# Mutating a minibinder against a SiaB family kinase

The target is a SiaB family protein kinase from Candidatus Magnetobacterium casensis, possibly just one domain of it. The site is mostly helical, with a nonpolar patch surrounded by charged side chains.

Target sequence: MIDKIRFIKQHFDEEGIIVSLSGILSHSIIASVAEAVGESLEKLDINNRLVNNVFAIFIEMAQNLITYINDKGDSISNTHKDSGIILVGYDKQKNRYFVASGNTILASDKASIHDKVGKIIAMDSATLKDYYRTLRKSGQDAHSKGAGLGFAEMQRKASAPLQYSIDDISETEAFFSIKAELWEVR

The 94-residue minibinder presents β-strands and a loop to this site.

Starting binder: DVSLSMRIVPDDDDDDDYTIYFAIRIRNRDDDIVLAALSRLYVDDEDDAERLVRQIEREAERAEERIRRRDDDDVEIFLVSGGGRRMMLRLPRR

Co-folded model of the target and the binder:
Amino acid sequence: MIDKIRFIKQHFDEEGIIVSLSGILSHSIIASVAEAVGESLEKLDINNRLVNNVFAIFIEMAQNLITYINDKGDSISNTHKDSGIILVGYDKQKNRYFVASGNTILASDKASIHDKVGKIIAMDSATLKDYYRTLRKSGQDAHSKGAGLGFAEMQRKASAPLQYSIDDISETEAFFSIKAELWEVR
Amino acid sequence: DVSLSMRIVPDDDDDDDYTIYFAIRIRNRDDDIVLAALSRLYVDDEDDAERLVRQIEREAERAEERIRRRDDDDVEIFLVSGGGRRMMLRLPRR
């Protein structure tokens, strides 16, 4: 394994990954990383709107990931239990920032997740705005039921439609991945 | 010891709407992490958002002192907006 560390670093550099967090994730670990992400982004020569939106999307992805693990983690196999990844990066070739996350899900949840994320991505700007306002006015707090408000926040703040993938691991488990891209308008 | 990262994010479509995104971590005297949370608060006034940020800071410091003095059960932080709306943040035990 020691001989693989250089190749891992090189791959992260090629993808533009600035922050990577992988393994058993908790609120405490992610809160520590959020502090570092905010400070690192503030030191970049980019506008505050972009920094704010990257931070917001990071929080939403982290909350969605942890909520799923807390709700369903006991049903997931020990090799994938409580495991996830969150990435923050800058793709120099495309001049785009990104936030991405991934976690193991139950295969029984694939259709529900596809419907929730697909619904958000398919909305036009006016429909998304109305949907978001309805959810926001319902008085739901940050850990409200369902991931719809979080995905709506991500889609509204991202510069392009969210990208997601659900990849089968076994008959009972799949890997859910989601990515948001952001850039400055010049 | 309290670590708090917060951002007031204006809404892109509605100039009167703001969201406070925050991450909080509280450590006891032995540098053990006792409480941590990730959350957001919806606010409809910029001055109110700034006031709530200051309230969160003060209440996090009070929560850290309570943890030092007694058990480390869940902590509830109560906030009052400029319009009088009451909100509650629950910081679950990790």

All structures and binding effects here are computed by modelling, not measured. Each mutant is compared with the parent sequence, meaning the best design so far.

## 1. Asp16Gly

The binder's Asp16 sits in a loop and makes no lasting target contact. Predicted binding is essentially unchanged, so the parent stays. Glycine makes no lasting contact either, and although some interactions shift elsewhere, this side chain seems dispensable.

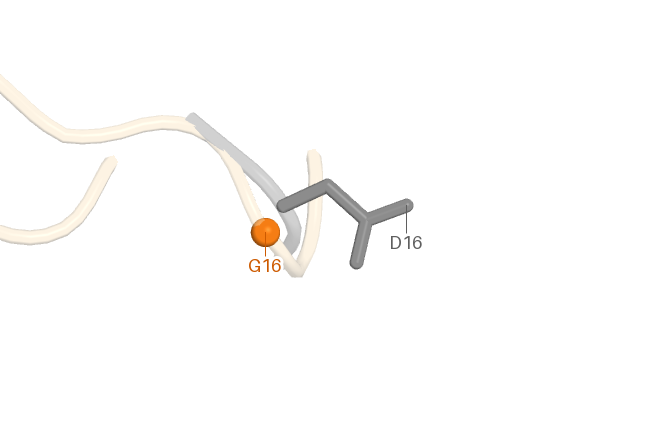
Asp16Gly, with the old side chain gray and the new orange; target residues, blue in these close-ups, are too distant to appear here. Only one of the repeated predictions is pictured each time, with dashes for its possible hydrogen bonds; the text counts only contacts that most of the models share.

## 2. Pro10Asn

Pro10, in the binder's first strand, only grazes the target's Asn52. The mutant is predicted to bind about as well, and the parent is retained. Asparagine just brushes the target's Arg49, suggesting a peripheral position.

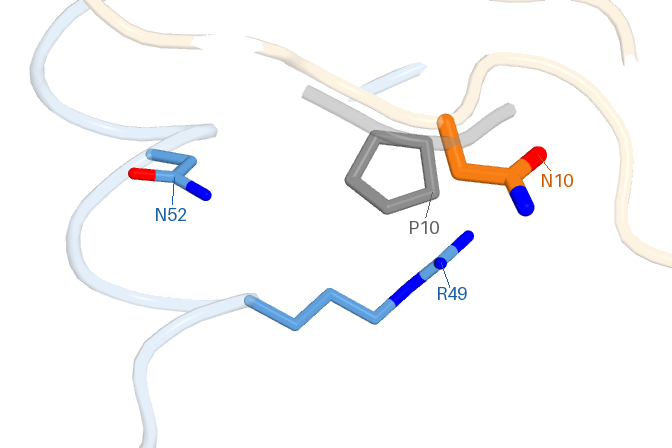
Pro10Asn with target Arg49 and Asn52.

## 3. Val9Ala and Phe22Asn

In the first strand, Val9 rests against the target's Asn52; in the second, Phe22 hardly reaches the target's Ile59. Predicted binding is reduced, and both mutations are dropped. The model finds no reliable binding arrangement. Removing nonpolar bulk may weaken the sheet or the interface, but either mutation could be responsible.

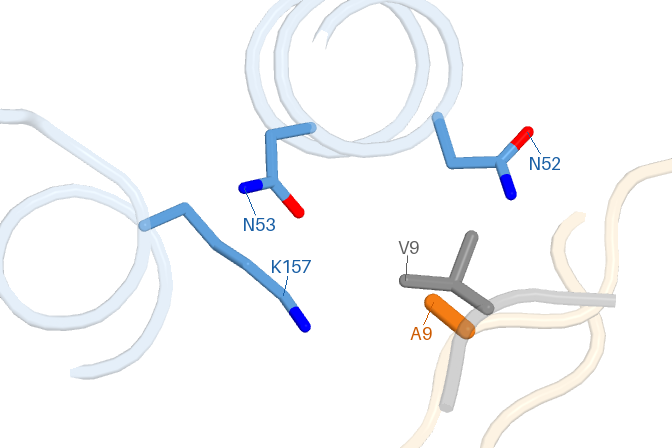
Val9Ala with target Asn52, Asn53 and Lys157.

## 4. Leu38Met and Tyr42Gln

Both positions lie on the third strand. Leu38 packs against target Ile30 and Ala31, while Tyr42 lies against target Arg136 and Leu149 and hydrogen-bonds to Glu153. This mutant is predicted to bind more weakly and is discarded. Its placement is too uncertain to read contacts from, though flexible methionine and polar glutamine might both pack less well.

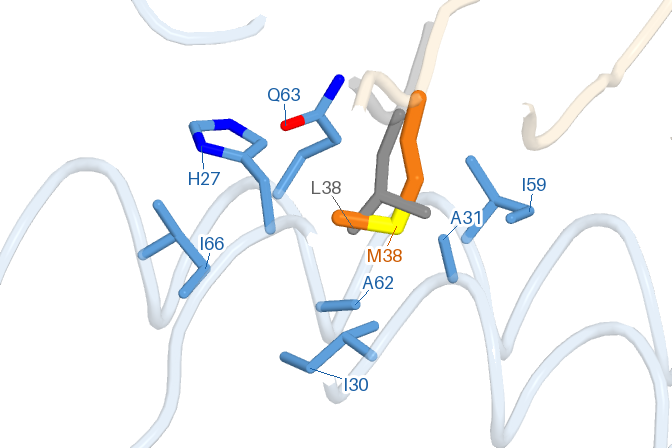
Leu38Met with target residues including Ile30, Ala31, Ile59 and Ala62.

## 5. Arg25Ile

Arg25, on the second strand, hydrogen-bonds to the target's Ser32 and forms a salt bridge with its Glu35. Predicted binding is about the same, leaving the parent in place. Isoleucine sits against target Ala31 and Ser32, so nonpolar packing may make up for the lost polar interactions.

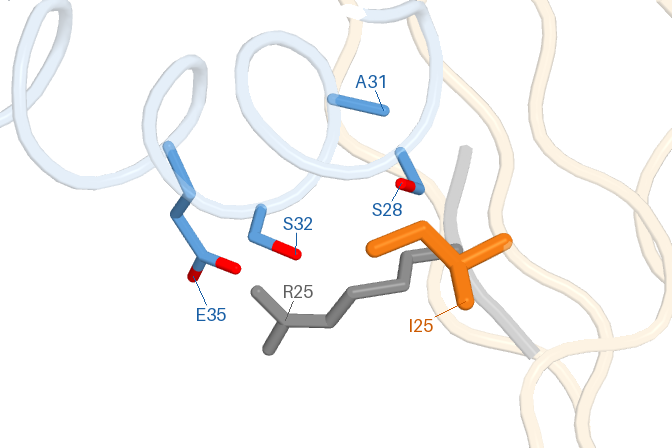
Arg25Ile with target Ser28, Ala31, Ser32 and Glu35.

## 6. Tyr42Leu

Tyr42, which touches target Arg136, Leu149 and Glu153, now changes alone. Predicted binding is improved, and this becomes the parent sequence.

Leucine keeps only the packing against Arg136, so the tyrosine's hydrogen bond is apparently expendable. Elsewhere, the binder's Ser5 meets target Phe55 and its Arg7 hydrogen-bonds to target Asn48. A smaller nonpolar side chain may suit the hydrocarbon stem of Arg136 while letting the sheet settle differently.

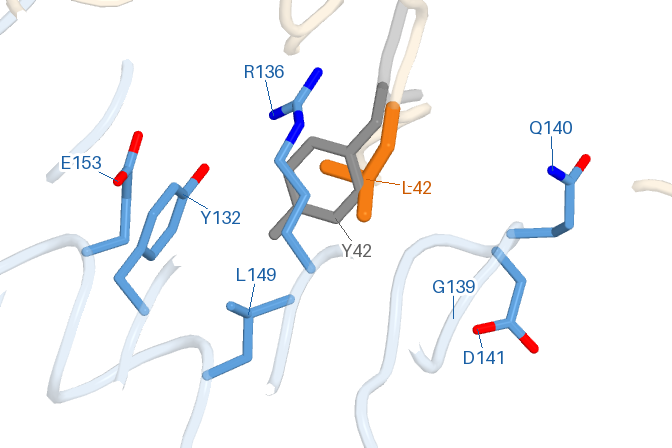
Tyr42Leu with target residues including Tyr132, Arg136, Leu149 and Glu153.

## 7. Ala36Gly and Met87Arg

Ala36, on the third strand, packs against target His27 and Ser28. Met87, on the fifth, scarcely touches target Gln140. The pair is predicted to bind more tightly, and both mutations enter the parent.

Gly36 makes only faint contact and Arg87 nothing persistent, but the binder's Val34 now reaches target Ser28 and its Pro92 reaches His27. Losing the methyl group may allow a closer approach, although neither mutation is tested alone.

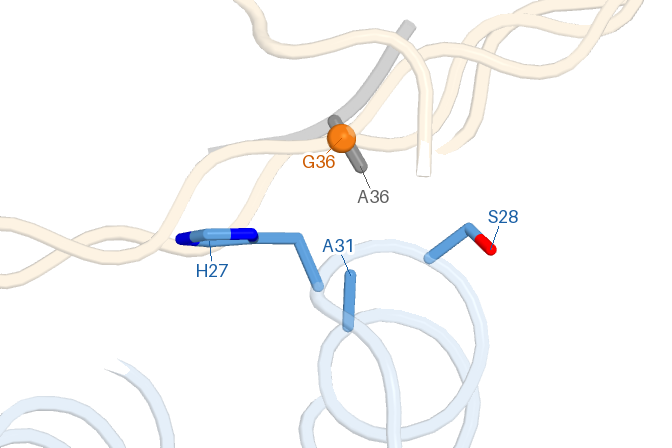
Ala36Gly with target His27, Ser28 and Ala31.

## 8. Pro10Asp and Leu42Gln

Pro10 lies at the fringe of target Asn52, and Leu42 leans on target Arg136. Predicted binding is reduced, so neither mutation is kept.

Gln42 still packs against Arg136, but the binder's Tyr18 and Thr19 lose their hydrogen bonds to that arginine. Asp10 skims target Arg49 and Lys157, while neighboring Asp11 comes close to the like-charged target Glu153. Either the lost bonds or the repulsion could contribute.

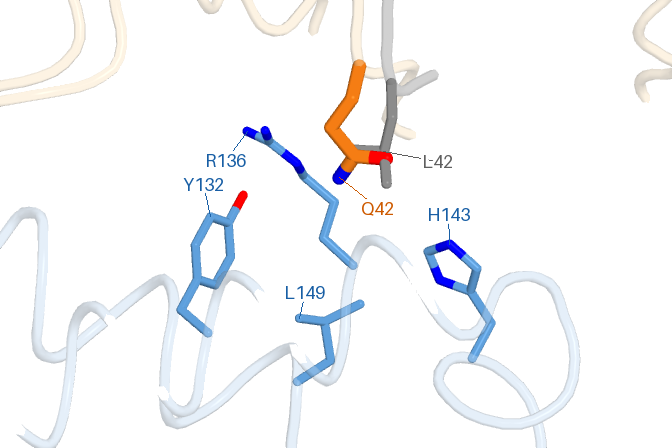
Leu42Gln with target Tyr132, Arg136, His143 and Leu149.

## 9. Arg7Leu and Asp11Tyr

First-strand Arg7 forms a salt bridge with target Glu42, hydrogen-bonds to Asn48 and Asn52, and packs against Phe55. Asp11, in the loop, pairs with target Arg156. This mutant is predicted to bind much more weakly and is rejected. No dependable complex emerges, plausibly because neither uncharged replacement can supply the original salt bridge.

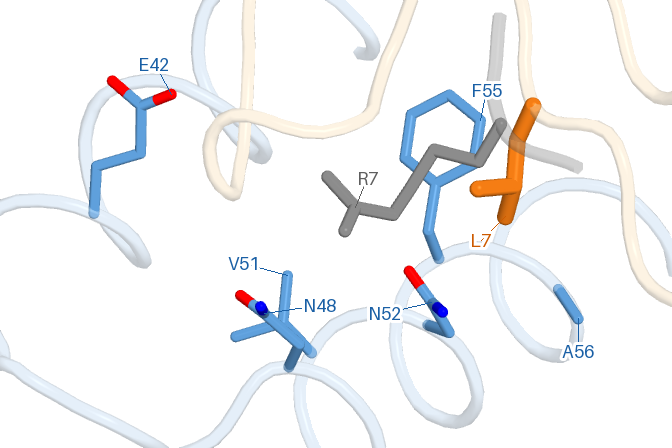
Arg7Leu with target residues including Glu42, Asn48, Asn52 and Phe55.

## 10. Asp12Lys and Tyr21Arg

Loop residue Asp12 pairs with target Arg49. Second-strand Tyr21 covers target Phe55, Ala56, Ile59, Glu60 and Lys157 and hydrogen-bonds to Glu153. Predicted binding is sharply reduced, and the parent stands.

Lys12 loses the salt bridge. Arg21 gains bridges to target Glu60 and Glu153, but gives up Phe55 and sits near the positive Lys157. The new charge pairs apparently cannot offset the combined losses.

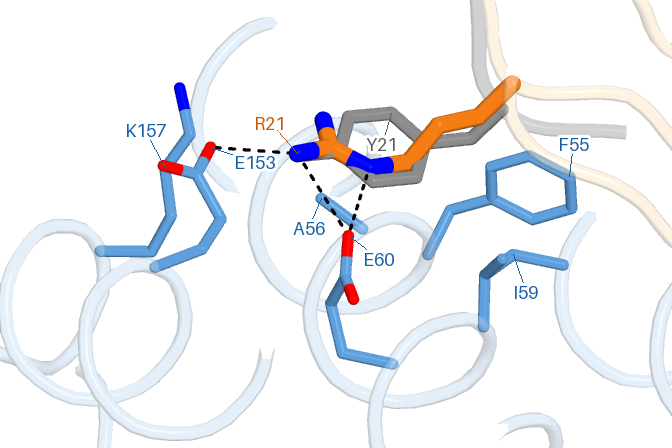
Tyr21Arg with target Phe55, Ala56, Ile59, Glu60, Glu153 and Lys157.

## 11. Tyr18Phe and Thr19Ile

These second-strand residues both hydrogen-bond to target Arg136, Tyr18 through its backbone. Predicted binding is greatly reduced, so the pair is set aside.

Phe18 has no stable contact, and Ile19 only brushes target Tyr132, Glu153 and Lys157. The binder's Asp17 and Val43 also lose Arg136, although Asp11 gains a salt bridge to it. Removing the threonine hydroxyl may unravel this network, but the phenylalanine could contribute too.

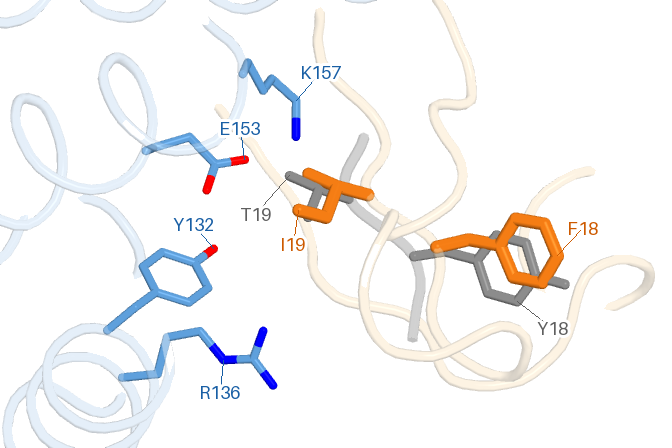
Tyr18Phe and Thr19Ile with target Tyr132, Arg136, Glu153 and Lys157.

## 12. Ser5Pro and Tyr21Val

First-strand Ser5 hydrogen-bonds to the backbone of target Glu35 and touches Phe55. Tyr21 stretches from that same Phe55 to target Glu153. The mutant is predicted to bind more weakly and is not carried forward.

Pro5 packs against target Ala34, Glu35 and Phe55 but cannot donate a hydrogen bond. Val21 keeps target Phe55, Ala56 and Ile59, yet seems too short for the charged residues beyond. Proline may also distort the strand.

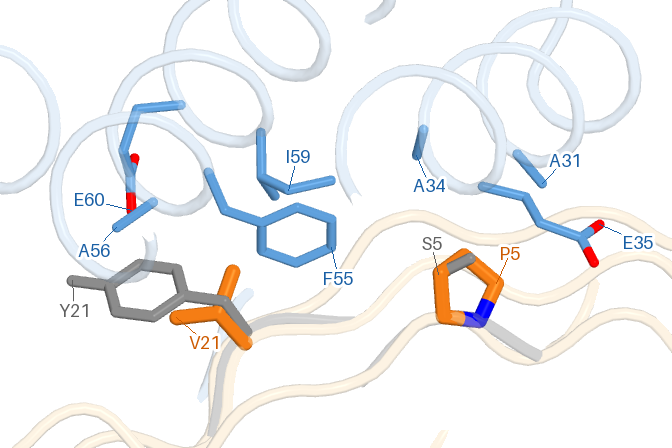
Ser5Pro and Tyr21Val with target residues including Glu35, Phe55 and Ile59.

## 13. Phe22Val and Val53Thr

Phe22 lightly touches target Phe55 and Ile59, while Val53, in the binder's first helix, has no regular target contact. Predicted binding is effectively unchanged, and the parent remains. Val22 still grazes Ile59 and Thr53 stays off the interface, so position 22 does not seem to need a ring.

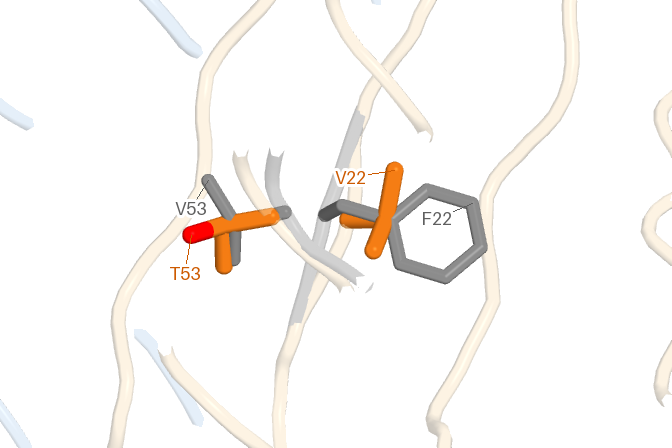
Phe22Val and Val53Thr, with no target residue near enough to draw.

## 14. Arg7Tyr and Leu42Asp

Arg7 engages target Glu42, Asn48, Asn52 and Phe55, and the binder's Leu42 rests on target Arg136. Predicted binding is severely reduced, and both mutations are discarded.

The model cannot place this binder with confidence. Tyrosine lacks the charge to pair with Glu42, and aspartate, though opposite in charge to Arg136, offers little nonpolar surface. Either could account for the loss.

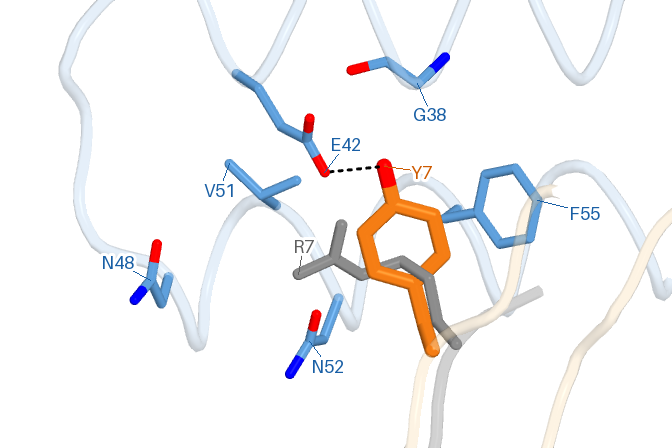
Arg7Tyr with target residues including Glu42, Asn48, Asn52 and Phe55.

## 15. Gly36Glu and Arg94Met

Gly36 makes slight contact with target His27 and Ser28, and C-terminal Arg94 hydrogen-bonds to target Asn70. This mutant is predicted to bind far more weakly, so the parent is kept.

Glu36 packs against His27 and Ser28 and hydrogen-bonds to the Ser28 backbone, while Met94 makes no sustained contact. The binder's Ser5, Arg7 and Tyr21 all lose interactions. A larger residue at 36 may push the sheet out of position, though the lost Arg94 bond could also matter.

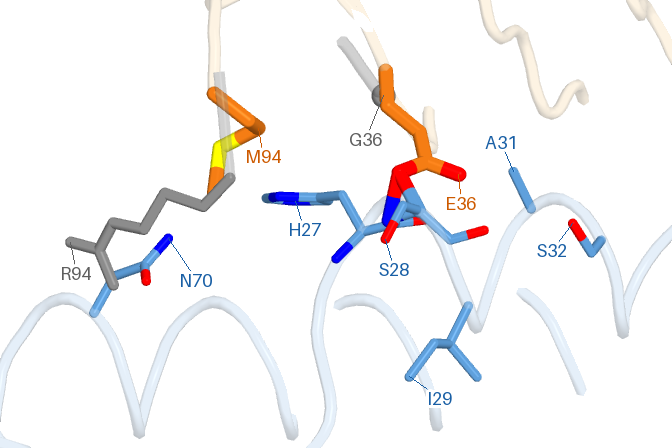
Gly36Glu and Arg94Met with target residues including His27, Ser28 and Asn70.

## 16. Leu38Ile and Pro92Tyr

Leu38 packs against target Ile30, Ala31 and Ala62, and fifth-strand Pro92 against target His27. Predicted binding is greatly improved, and the mutant becomes the parent.

Ile38 keeps Ile30 and Ala62, leaves Ala31, and adds target His27 and Ile59. Tyr92 stays on His27. Isoleucine's β-branched shape favors strands and may fit this patch better, while tyrosine offers the histidine a broad ring. Their separate contributions are unknown.

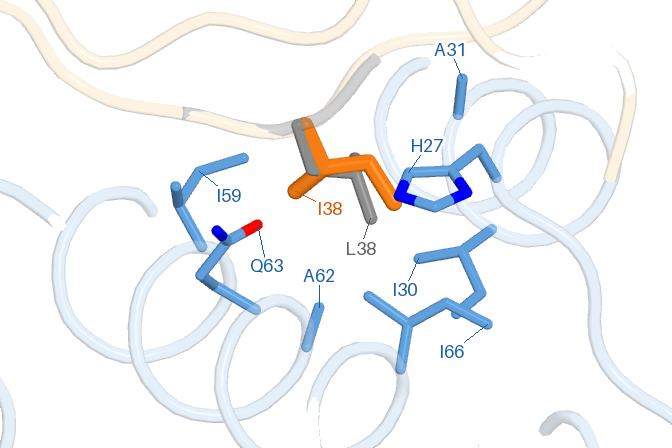
Leu38Ile with target residues including His27, Ile30, Ile59 and Ala62.

## What this target wants from a binder

The best design is mutant 16, carrying Ala36Gly, Leu38Ile, Tyr42Leu, Met87Arg and Pro92Tyr. It has a confidently modelled interface and is predicted to bind much more tightly than the starting binder.

Final sequence: DVSLSMRIVPDDDDDDDYTIYFAIRIRNRDDDIVLGAISRLLVDDEDDAERLVRQIEREAERAEERIRRRDDDDVEIFLVSGGGRRRMLRLYRR

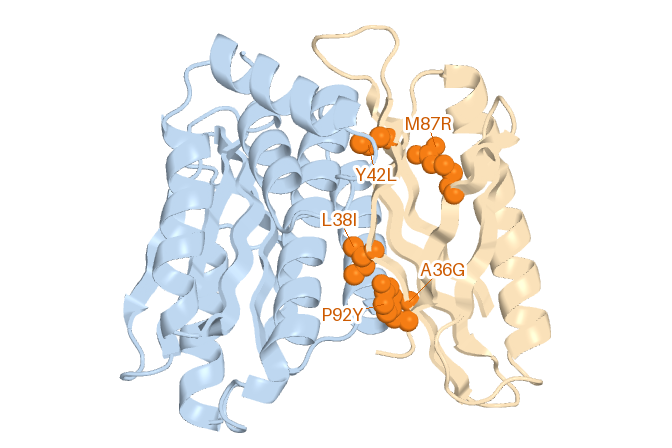
The final complex, with the target pale blue, the binder pale orange and side chains that differ from the start as orange spheres.

In the center, the predictions favor Tyr21 spanning the target's nonpolar patch and reaching Glu153, with Ile38 against target Ile30, Ile59 and Ala62. Near target His27, they favor a tiny residue at 36 and tyrosine at 92. These preferences come from paired mutations. The one isolated gain is leucine over tyrosine at 42, against target Arg136.

Around that center, the favored designs keep complementary charges: binder Arg7 with target Glu42, Asp11 and Asp13 with Arg156, Asp12 with Arg49, and Arg40 with Glu60, although Asp13 and Arg40 are never mutated. They also keep hydrogen bonds from Thr19 and the backbones of Tyr18 and Val43 to target Arg136. Binder positions 10, 16, 25 and 53 tolerate at least some change.

The predictions argue against mutants that remove the charge at 7 or 11, reverse it at 12, replace Tyr21, disrupt the bonds to target Arg136, enlarge position 36, or put glutamine or aspartate at 42.